The target is a bacterial 3-hydroxydecanoyl-[acyl-carrier-protein] dehydratase.

Target sequence: MTQKNAYAYEELLQCARGELFGPGNAQLPLPPMLMFDRITRISSEGGAHGKGLVIAELDIRPELWFFDCHFQGDPVMPGCLGLDALWQLLGFFLGWMGGPGRGRALGVGDVKFSGQITPDCRRIRYRVDMKRLIMRRLYMGIADGAVEVDGREIYTAAGLRVGLFTSTENF

Starting nanobody (VHH), numbered sequentially along the chain: QLQLVESGGGLVQAGGSLRLSCTASGSTYWMGWFRQGPGKEREFVASITWSSGSIYYVDSVKGRFTISRDNAKNTLYLQMNSLKSEDTAVYYCAAVLNPYSREPYHWGKGTRVTVSS

In silico complex, binder last:
């Protein structure tokens, strides 16, 4: 596996199929649960805590599945899907760092939703800043996340937590 | 190959009305109208998700434009009332067959609407 600093859509699908980090390791969900089109930056250095970051984007299109059902006559992206995107990115980061095992969201601290995403928006940008990484026998990350639509920050999530597990039978 | 054929564009005075039509050669998941004004980027206007009937309008046309459909004819309509000079644009019909594949929009050739003062 060659570590890159950006990933296009087809590479995200490779990850979703278990082809990027290998069998039994971290995977992104397949569409329609995959919540971004690309990773524009991923680095083990920098970020708000000096422990690395990942930045991803979703291009908004009016036909996206959640606009049809959430809610009829009042289409907005569910905030929980933005939160899940941040967990997806943290899981990706742990696998990208070489952590073995399958990803599981373990929690989040404070989450604030202060804006909405509608079909006429153009683009979502996700940012996850790594805060604490444990990468020996236990594989876990704690990070802070933000969601921005068309340049406006609308969600924040402090204390995102994801672990990688080589056995999930007792999870 | 899905074909989209628009009609109904023309020259109209401000305050007037036009009705655009778009006929699809087959079934679609979602159809919508976009427009491109002089020197501007193409922008979304209104849409219908075909199976659910869900409708959406951008704020600039709410109350003035009405989107509708005829399922039997695979035809999408845009009734444009109270037209303003800023509505002058080429109007494009667009369709998506599968929302999960990130497919490019299927586009019609466009129909010109000119709103004169």
């Amino acid at each position: 596996m060659t570590q890159k600093n950006a990933y296009a859509y087809e590479e995200l699908l490779q990850c979703a199929r278990g082809e990027l980090f290998g069998p039994g390791n971290a995977q992104l969900p397949l569409p329609p649960m995959l919540m971004f089109d690309r990773i524009t930056r991923i680095s083990s250095e920098g970020g708000a805590h000096g422990k690395g970051l990942v930045i991803a984007e979703l291009d908004i299109r009016p036909e996206l599945w959640f606009f049809d059902c959430h809610f009829q006559g009042d289409p907005v992206m569910p905030g929980c899907l933005g939160l899940d995107a941040l967990w997806q990115l943290l899981g990706f980061f742990l696998g990208w760092m070489g952590g073995p095992g399958r990803g599981r969201a373990l929690g989040v601290g404070d989450v604030k939703f202060s804006g909405q995403i509608t079909p006429d928006c153009r683009r979502i940008r996700y940012r996850v800043d790594m805060k604490r990484l444990i990468m020996r026998r236990l594989y876990m990350g704690i990070a802070d996340g933000a969601v921005e639509v068309d340049g406006r920050e609308i969600y924040t999530a402090a204390g995102l937590r994801v672990g990688l597990f080589t056995s999930t039978e007792n999870f | 190959q899905l074909q989209l054929v628009e009609s109904g564009g023309g020259l109209v005075q401000a305050g007037g009305s036009l009705r655009l039509s778009c006929t699809a050669s087959g079934s679609t998941y979602w159809m919508g109208w976009f427009r491109q004004g002089p020197g501007k980027e193409r922008e979304f206007v209104a849409s219908i998700t075909w199976s659910s009937g869900s409708i959406y309008y951008v704020d600039s046309v709410k109350g003035r434009f009405t989107i509708s459909r005829d399922n039997a004819k695979n035809t999408l309509y845009l009734q444009m009332n109270s037209l303003k000079s800023e509505d002058t644009a080429v109007y494009y019909c667009a369709a998506v067959l599968n929302p999960y594949s990130r497919e490019p929009y299927h586009w019609g050739k466009g129909t010109r609407v000119t709103v004169s003062s």

Nothing here is measured in a lab: the structures are predicted, and each effect is judged by how the prediction model scores the interface.

## Candidate 1: W30F

The binder mutation W30F is predicted to diminish binding greatly relative to the parent, meaning the best design so far. Binder W30 lies against target P62 and E63, and with phenylalanine there the nanobody cannot be placed reliably. The smaller ring may leave this patch underfilled in the starting design.

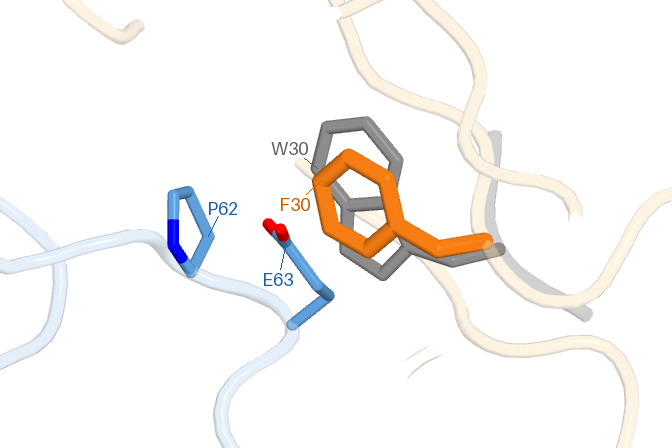
W30F beside target P62 and E63, with the old side chain in gray, the new one in orange and target residues in blue. The close-ups each come from a single predicted structure, whose polar contacts are dashed; the description keeps to bonds found in a majority of the models.

## Candidate 2: S54R and R102W

With S54R and R102W, predicted affinity decreases sharply. In the parent, binder S54 hydrogen-bonds to the backbone and side chain of target D68, while binder R102 rests on target Y9 and forms a salt bridge with target D37. The candidate has no trustworthy pose, and disrupting either polar anchor could be responsible.

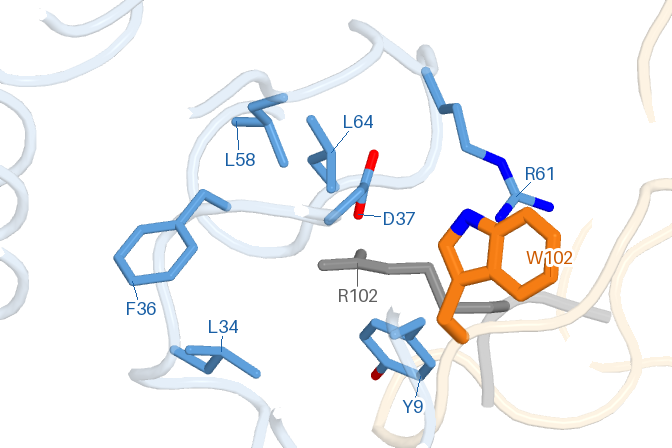
R102W among target residues including Y9, D37 and R61.

## Candidate 3: Y56S and Y100L

Pairing Y56S with Y100L is far inferior by the score. Binder Y56 normally covers target P75 and P119 and hydrogen-bonds to D120, and binder Y100 meets target P32 and W65. Removing both rings plausibly costs too much packing, though the modelled complex is too uncertain to show how.

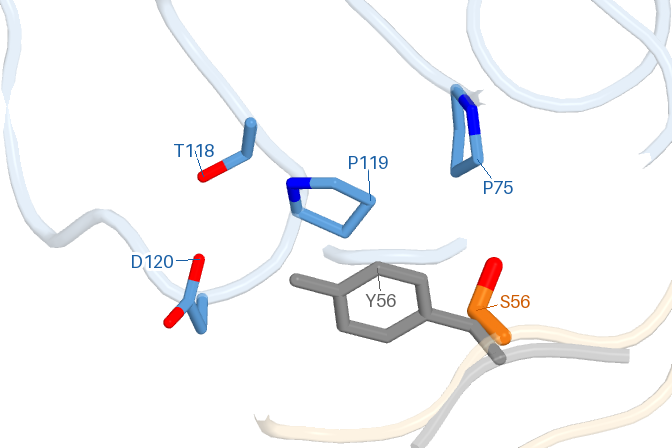
Y56S near target P75, T118, P119 and D120.

## Candidate 4: Y56F

After Y56F, predicted binding is essentially unchanged, and the parent stays. Phenylalanine gives up the hydrogen bond to target D120 but touches that residue and still covers P75 and P119. Aromatic faces pack well against proline, so the ring seems to matter more than the hydroxyl.

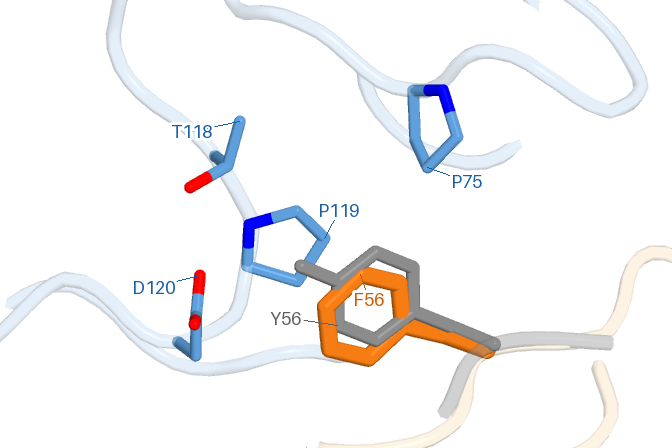
Y56F with target P75, T118, P119 and D120.

## Candidate 5: W30F, T49F and R102T

Together, W30F, T49F and R102T are predicted to boost binding, and this candidate becomes the parent. Binder F30 keeps the contacts with target P62 and E63. Where T49 reached only target D68, F49 spans E63, F67 and D68. T102 still touches target Y9 but loses the salt bridge to D37. Binder Y100 also leaves target W65, and binder E103 and Y105 leave target R61.

The larger residue at 49 may compensate for the smaller one at 30, since both meet target E63, but this comparison cannot separate the mutations.

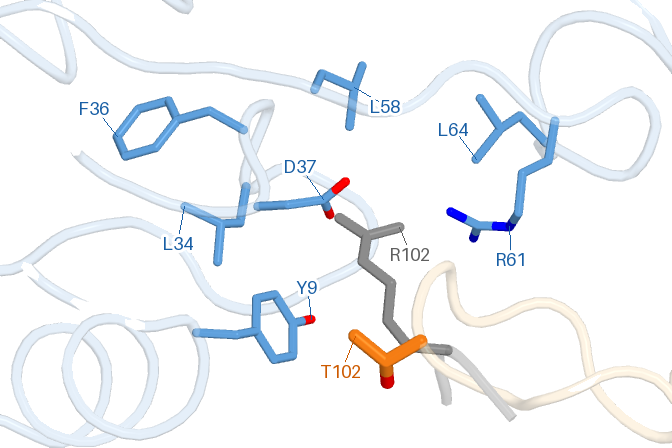
R102T among target residues including Y9, D37 and R61.

## Candidate 6: T102R

The reversion T102R is expected to enhance affinity and is carried forward. Arginine keeps the contact with target Y9 and restores the salt bridge to D37, while binder E103 and Y105 regain target R61. A long, positive side chain apparently gains enough here to outweigh the nearby like charge of target R38.

This new parent differs from candidate 1 only by T49F. With F30 present, that mutation therefore accounts for a large predicted gain.

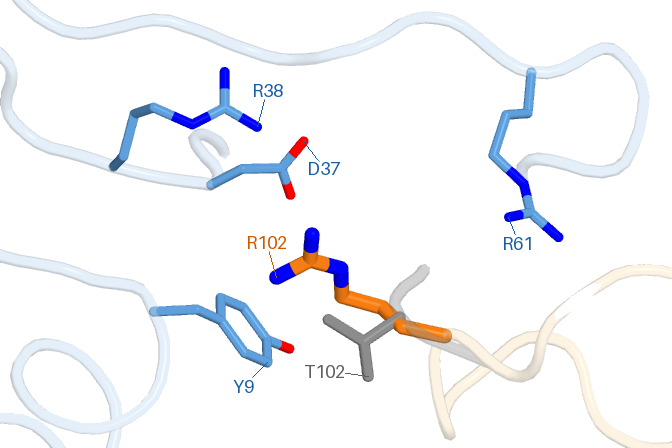
T102R beside target Y9, D37, R38 and R61.

## Candidate 7: Y105W

Predicted binding is reduced by Y105W. Binder Y105 lies against target R61 and E63 and hydrogen-bonds to E63. Tryptophan instead touches P62 and E63, without the hydrogen bond. The backbone of binder E103 also loses its bond to target R61, whose positive charge now sits near binder R102. The bulkier ring seems a poorer fit for this polar spot.

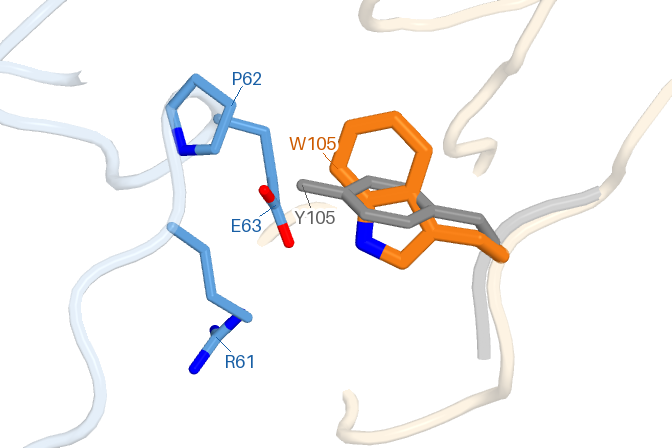
Y105W next to target R61, P62 and E63.

## Candidate 8: F49R, R102Y and Y105H

Combining F49R, R102Y and Y105H is expected to reduce affinity severely. The mutations replace the ring on target F67, the charge paired with D37 and the hydroxyl bonded to E63. Arginine at 49 might seem suited to the acidic target E63 and D68, but no dependable pose emerges, so its own effect is unknown.

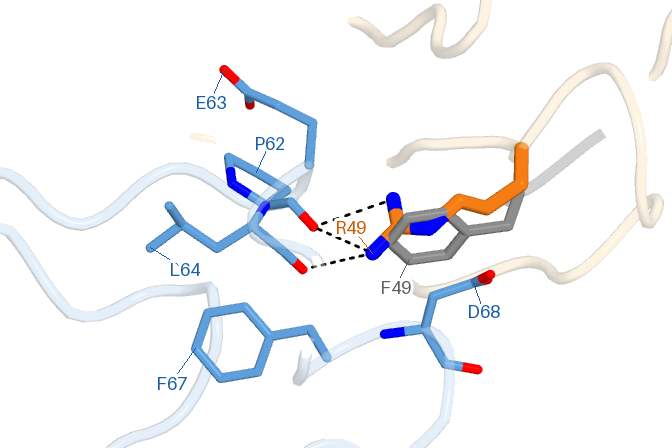
F49R with target P62, E63, L64, F67 and D68.

## Candidate 9: Y56W

The Y56W candidate is inferior by the score. Tryptophan still covers target P75 and P119 and adds T118, but it loses tyrosine's contact and hydrogen bond with D120. Binder F44 also parts from target D120, and binder E103 from target R61. Because the hydroxyl was dispensable in candidate 4, excess bulk is the likelier explanation.

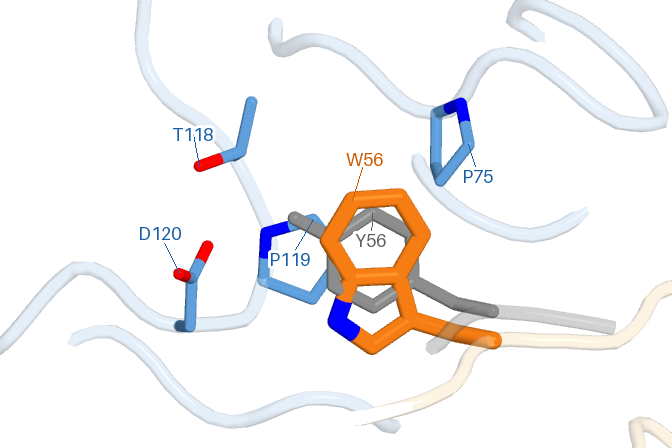
Y56W beside target P75, T118, P119 and D120.

## Candidate 10: S54H and R102F

S54H with R102F is predicted to diminish binding greatly. Binder H54 preserves both of serine's hydrogen bonds to target D68 and adds a contact with Q72. F102 stays on target Y9 but no longer engages D37, and binder F44 loses target D120. The missing salt bridge is the leading suspect, although histidine's bulk may contribute.

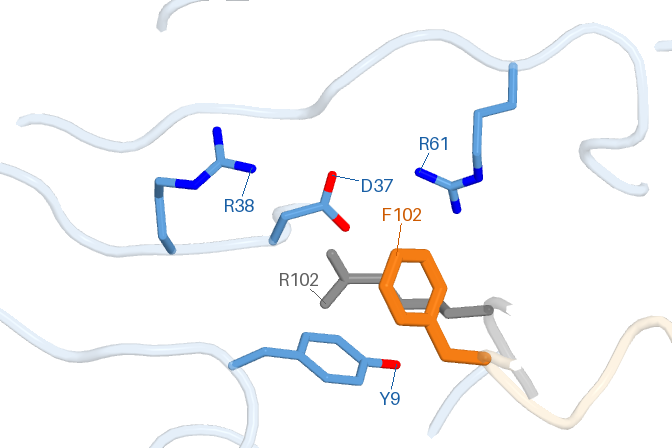
R102F near target Y9, D37, R38 and R61.

## Candidate 11: Y56F and Y100L

With Y56F and Y100L, predicted affinity increases, and both mutations enter the parent. Binder F56 retains the packing against target P75, P119 and D120 without the hydrogen bond. L100 touches target P32 but, unlike tyrosine, not W65. Target R61 loses its contacts with binder E103 and Y105 and lies nearer binder R102.

These changes are mostly losses and do not explain the gain. Y56F was neutral earlier, which hints at Y100L, but that was in a different parent. The result also makes Y56S the more probable cause of the drop in candidate 3.

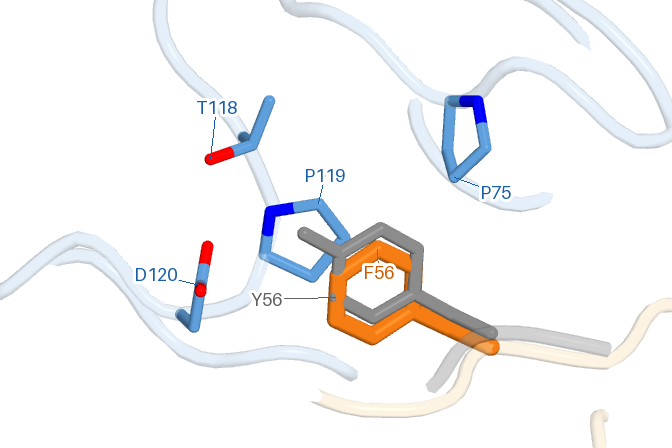
Y56F among target P75, T118, P119 and D120.

## Candidate 12: Y29I and R102I

Y29I plus R102I leaves predicted binding greatly reduced. Binder Y29 only grazes target E63 and W65, whereas R102 makes a salt bridge to target D37 that isoleucine cannot form. This points toward position 102, but the candidate's placement is too uncertain to check.

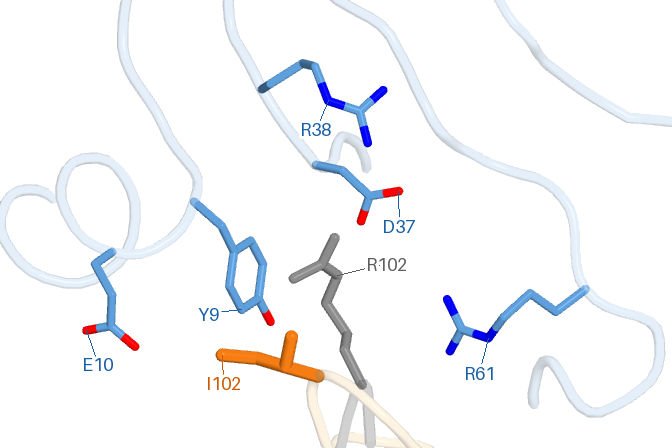
R102I with target Y9, E10, D37, R38 and R61.

## Candidate 13: F56Y and R102T

Predicted affinity decreases when F56Y accompanies R102T. Binder Y56 recovers its hydrogen bond to target D120, while T102 keeps target Y9 and loses D37. In line with candidates 4 and 6, the regained hydrogen bond appears to be worth less than the salt bridge.

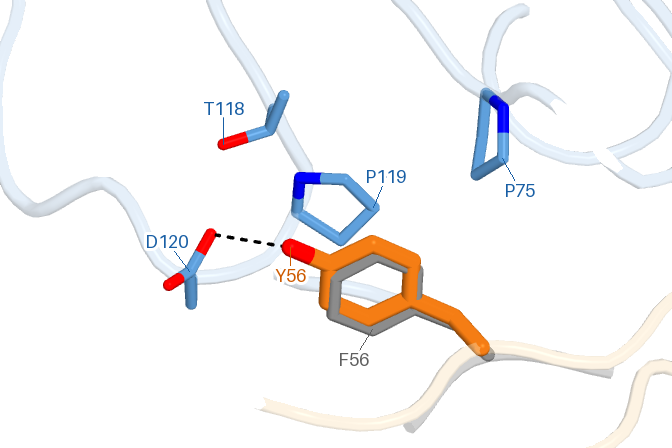
F56Y next to target P75, T118, P119 and D120.

## Candidate 14: F49K and R102W

The pair F49K and R102W is expected to reduce affinity steeply. In the parent, F49 spreads over target E63, F67 and D68, and R102 pairs with target D37. Lysine lacks the flat ring and tryptophan lacks the charge. Either loss could explain why the model finds no convincing binding arrangement.

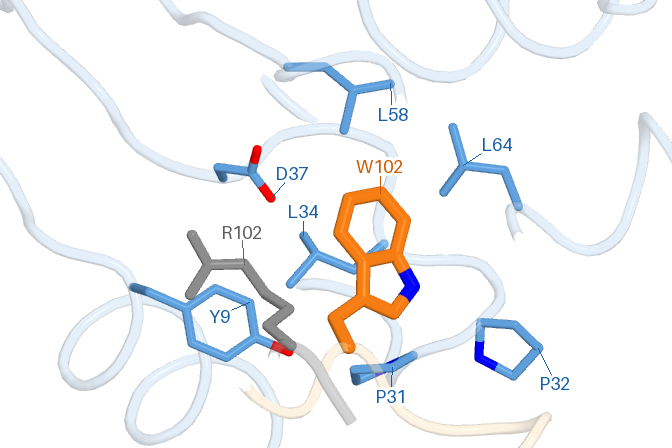
R102W among target residues including Y9, P31, P32 and D37.

## Candidate 15: S47G, F56Y and R102I

The candidate carrying S47G, F56Y and R102I is far inferior by the score. Binder S47 just brushes target P62, and glycine makes no lasting contact. Y56 again hydrogen-bonds to target D120, and I102 retains only target Y9. Losing D37 probably matters, but the contacts do not explain why the drop exceeds that of candidate 13.

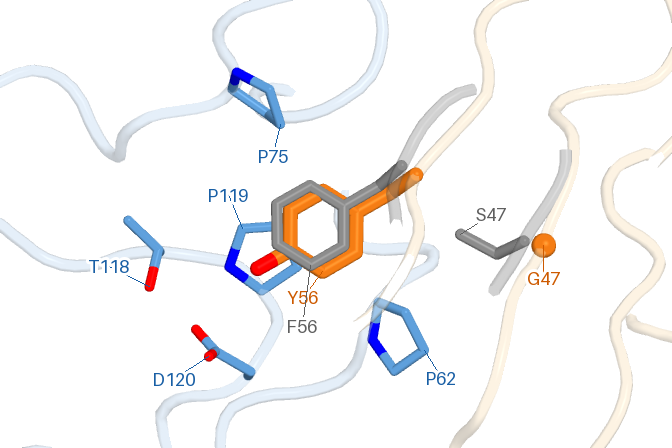
F56Y and S47G with target P62, P75, T118, P119 and D120.

## Candidate 16: Y29F and Y105F

Y29F and Y105F together are predicted to diminish binding, so the parent is kept. Binder position 29 stays marginal, brushing target E63 but no longer W65. F105 touches target P62 and E63 but cannot make tyrosine's hydrogen bond to E63. That loss may outweigh two apparent benefits: target R61 bonds again to the backbone of binder E103 and is no longer close to binder R102. Candidate 7 loses the same hydrogen bond, which supports this reading.

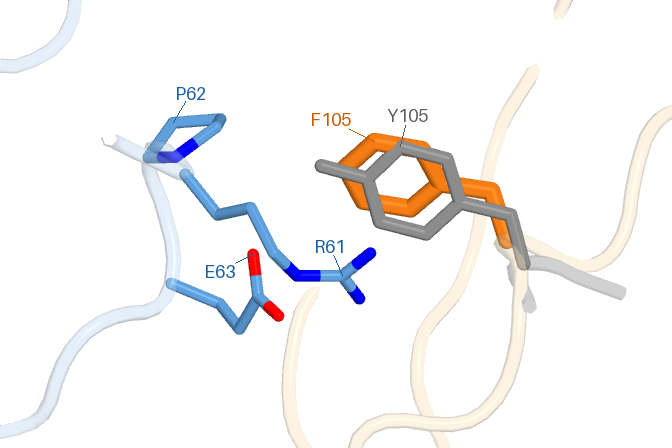
Y105F beside target R61, P62 and E63.

## What the target wants from a binder

The best design is candidate 11, which carries W30F, T49F, Y56F and Y100L. Its predicted binding is greatly improved over the start, and its interface is modelled with confidence.

Final sequence: QLQLVESGGGLVQAGGSLRLSCTASGSTYFMGWFRQGPGKEREFVASIFWSSGSIFYVDSVKGRFTISRDNAKNTLYLQMNSLKSEDTAVYYCAAVLNPLSREPYHWGKGTRVTVSS

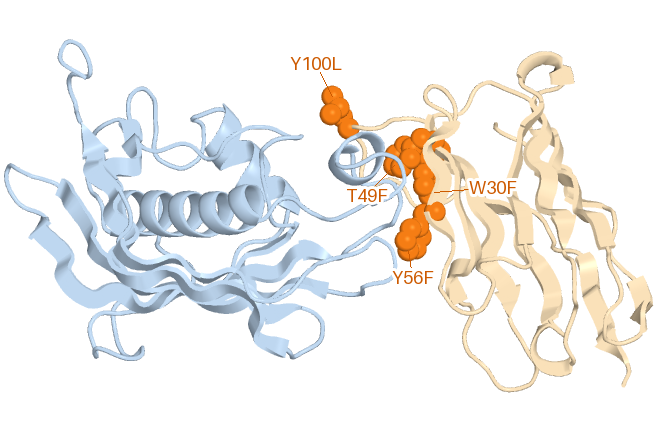
The whole final complex, with the target in pale blue, the binder in pale orange and side chains that differ from the start as orange spheres.

The predictions favor polar partners for the target's acidic residues. The clearest case is arginine at binder 102, which lies on target Y9 and pairs with D37. Tyrosine is preferred at binder 105, where it hydrogen-bonds to target E63. Binder S52 and S54 bond to target D68, though neither is varied alone.

Around these anchors, the predictions favor medium-sized nonpolar side chains. Phenylalanine at binder 49 covers target E63, F67 and D68, alongside binder F30 on target P62 and E63. Binder 56 suits phenylalanine or tyrosine against target P75 and P119, and leucine at binder 100 suffices for target P32. Binder F44, V58 and V96 add packing but are untested.

The predictions argue against F30 without F49, tryptophan at 56 or 105, and any loss of the arginine at 102. On the weaker evidence of combined mutations, they also disfavor a positive charge at 49, a large residue at 54, and removing the ring at 56 or the hydroxyl at 105.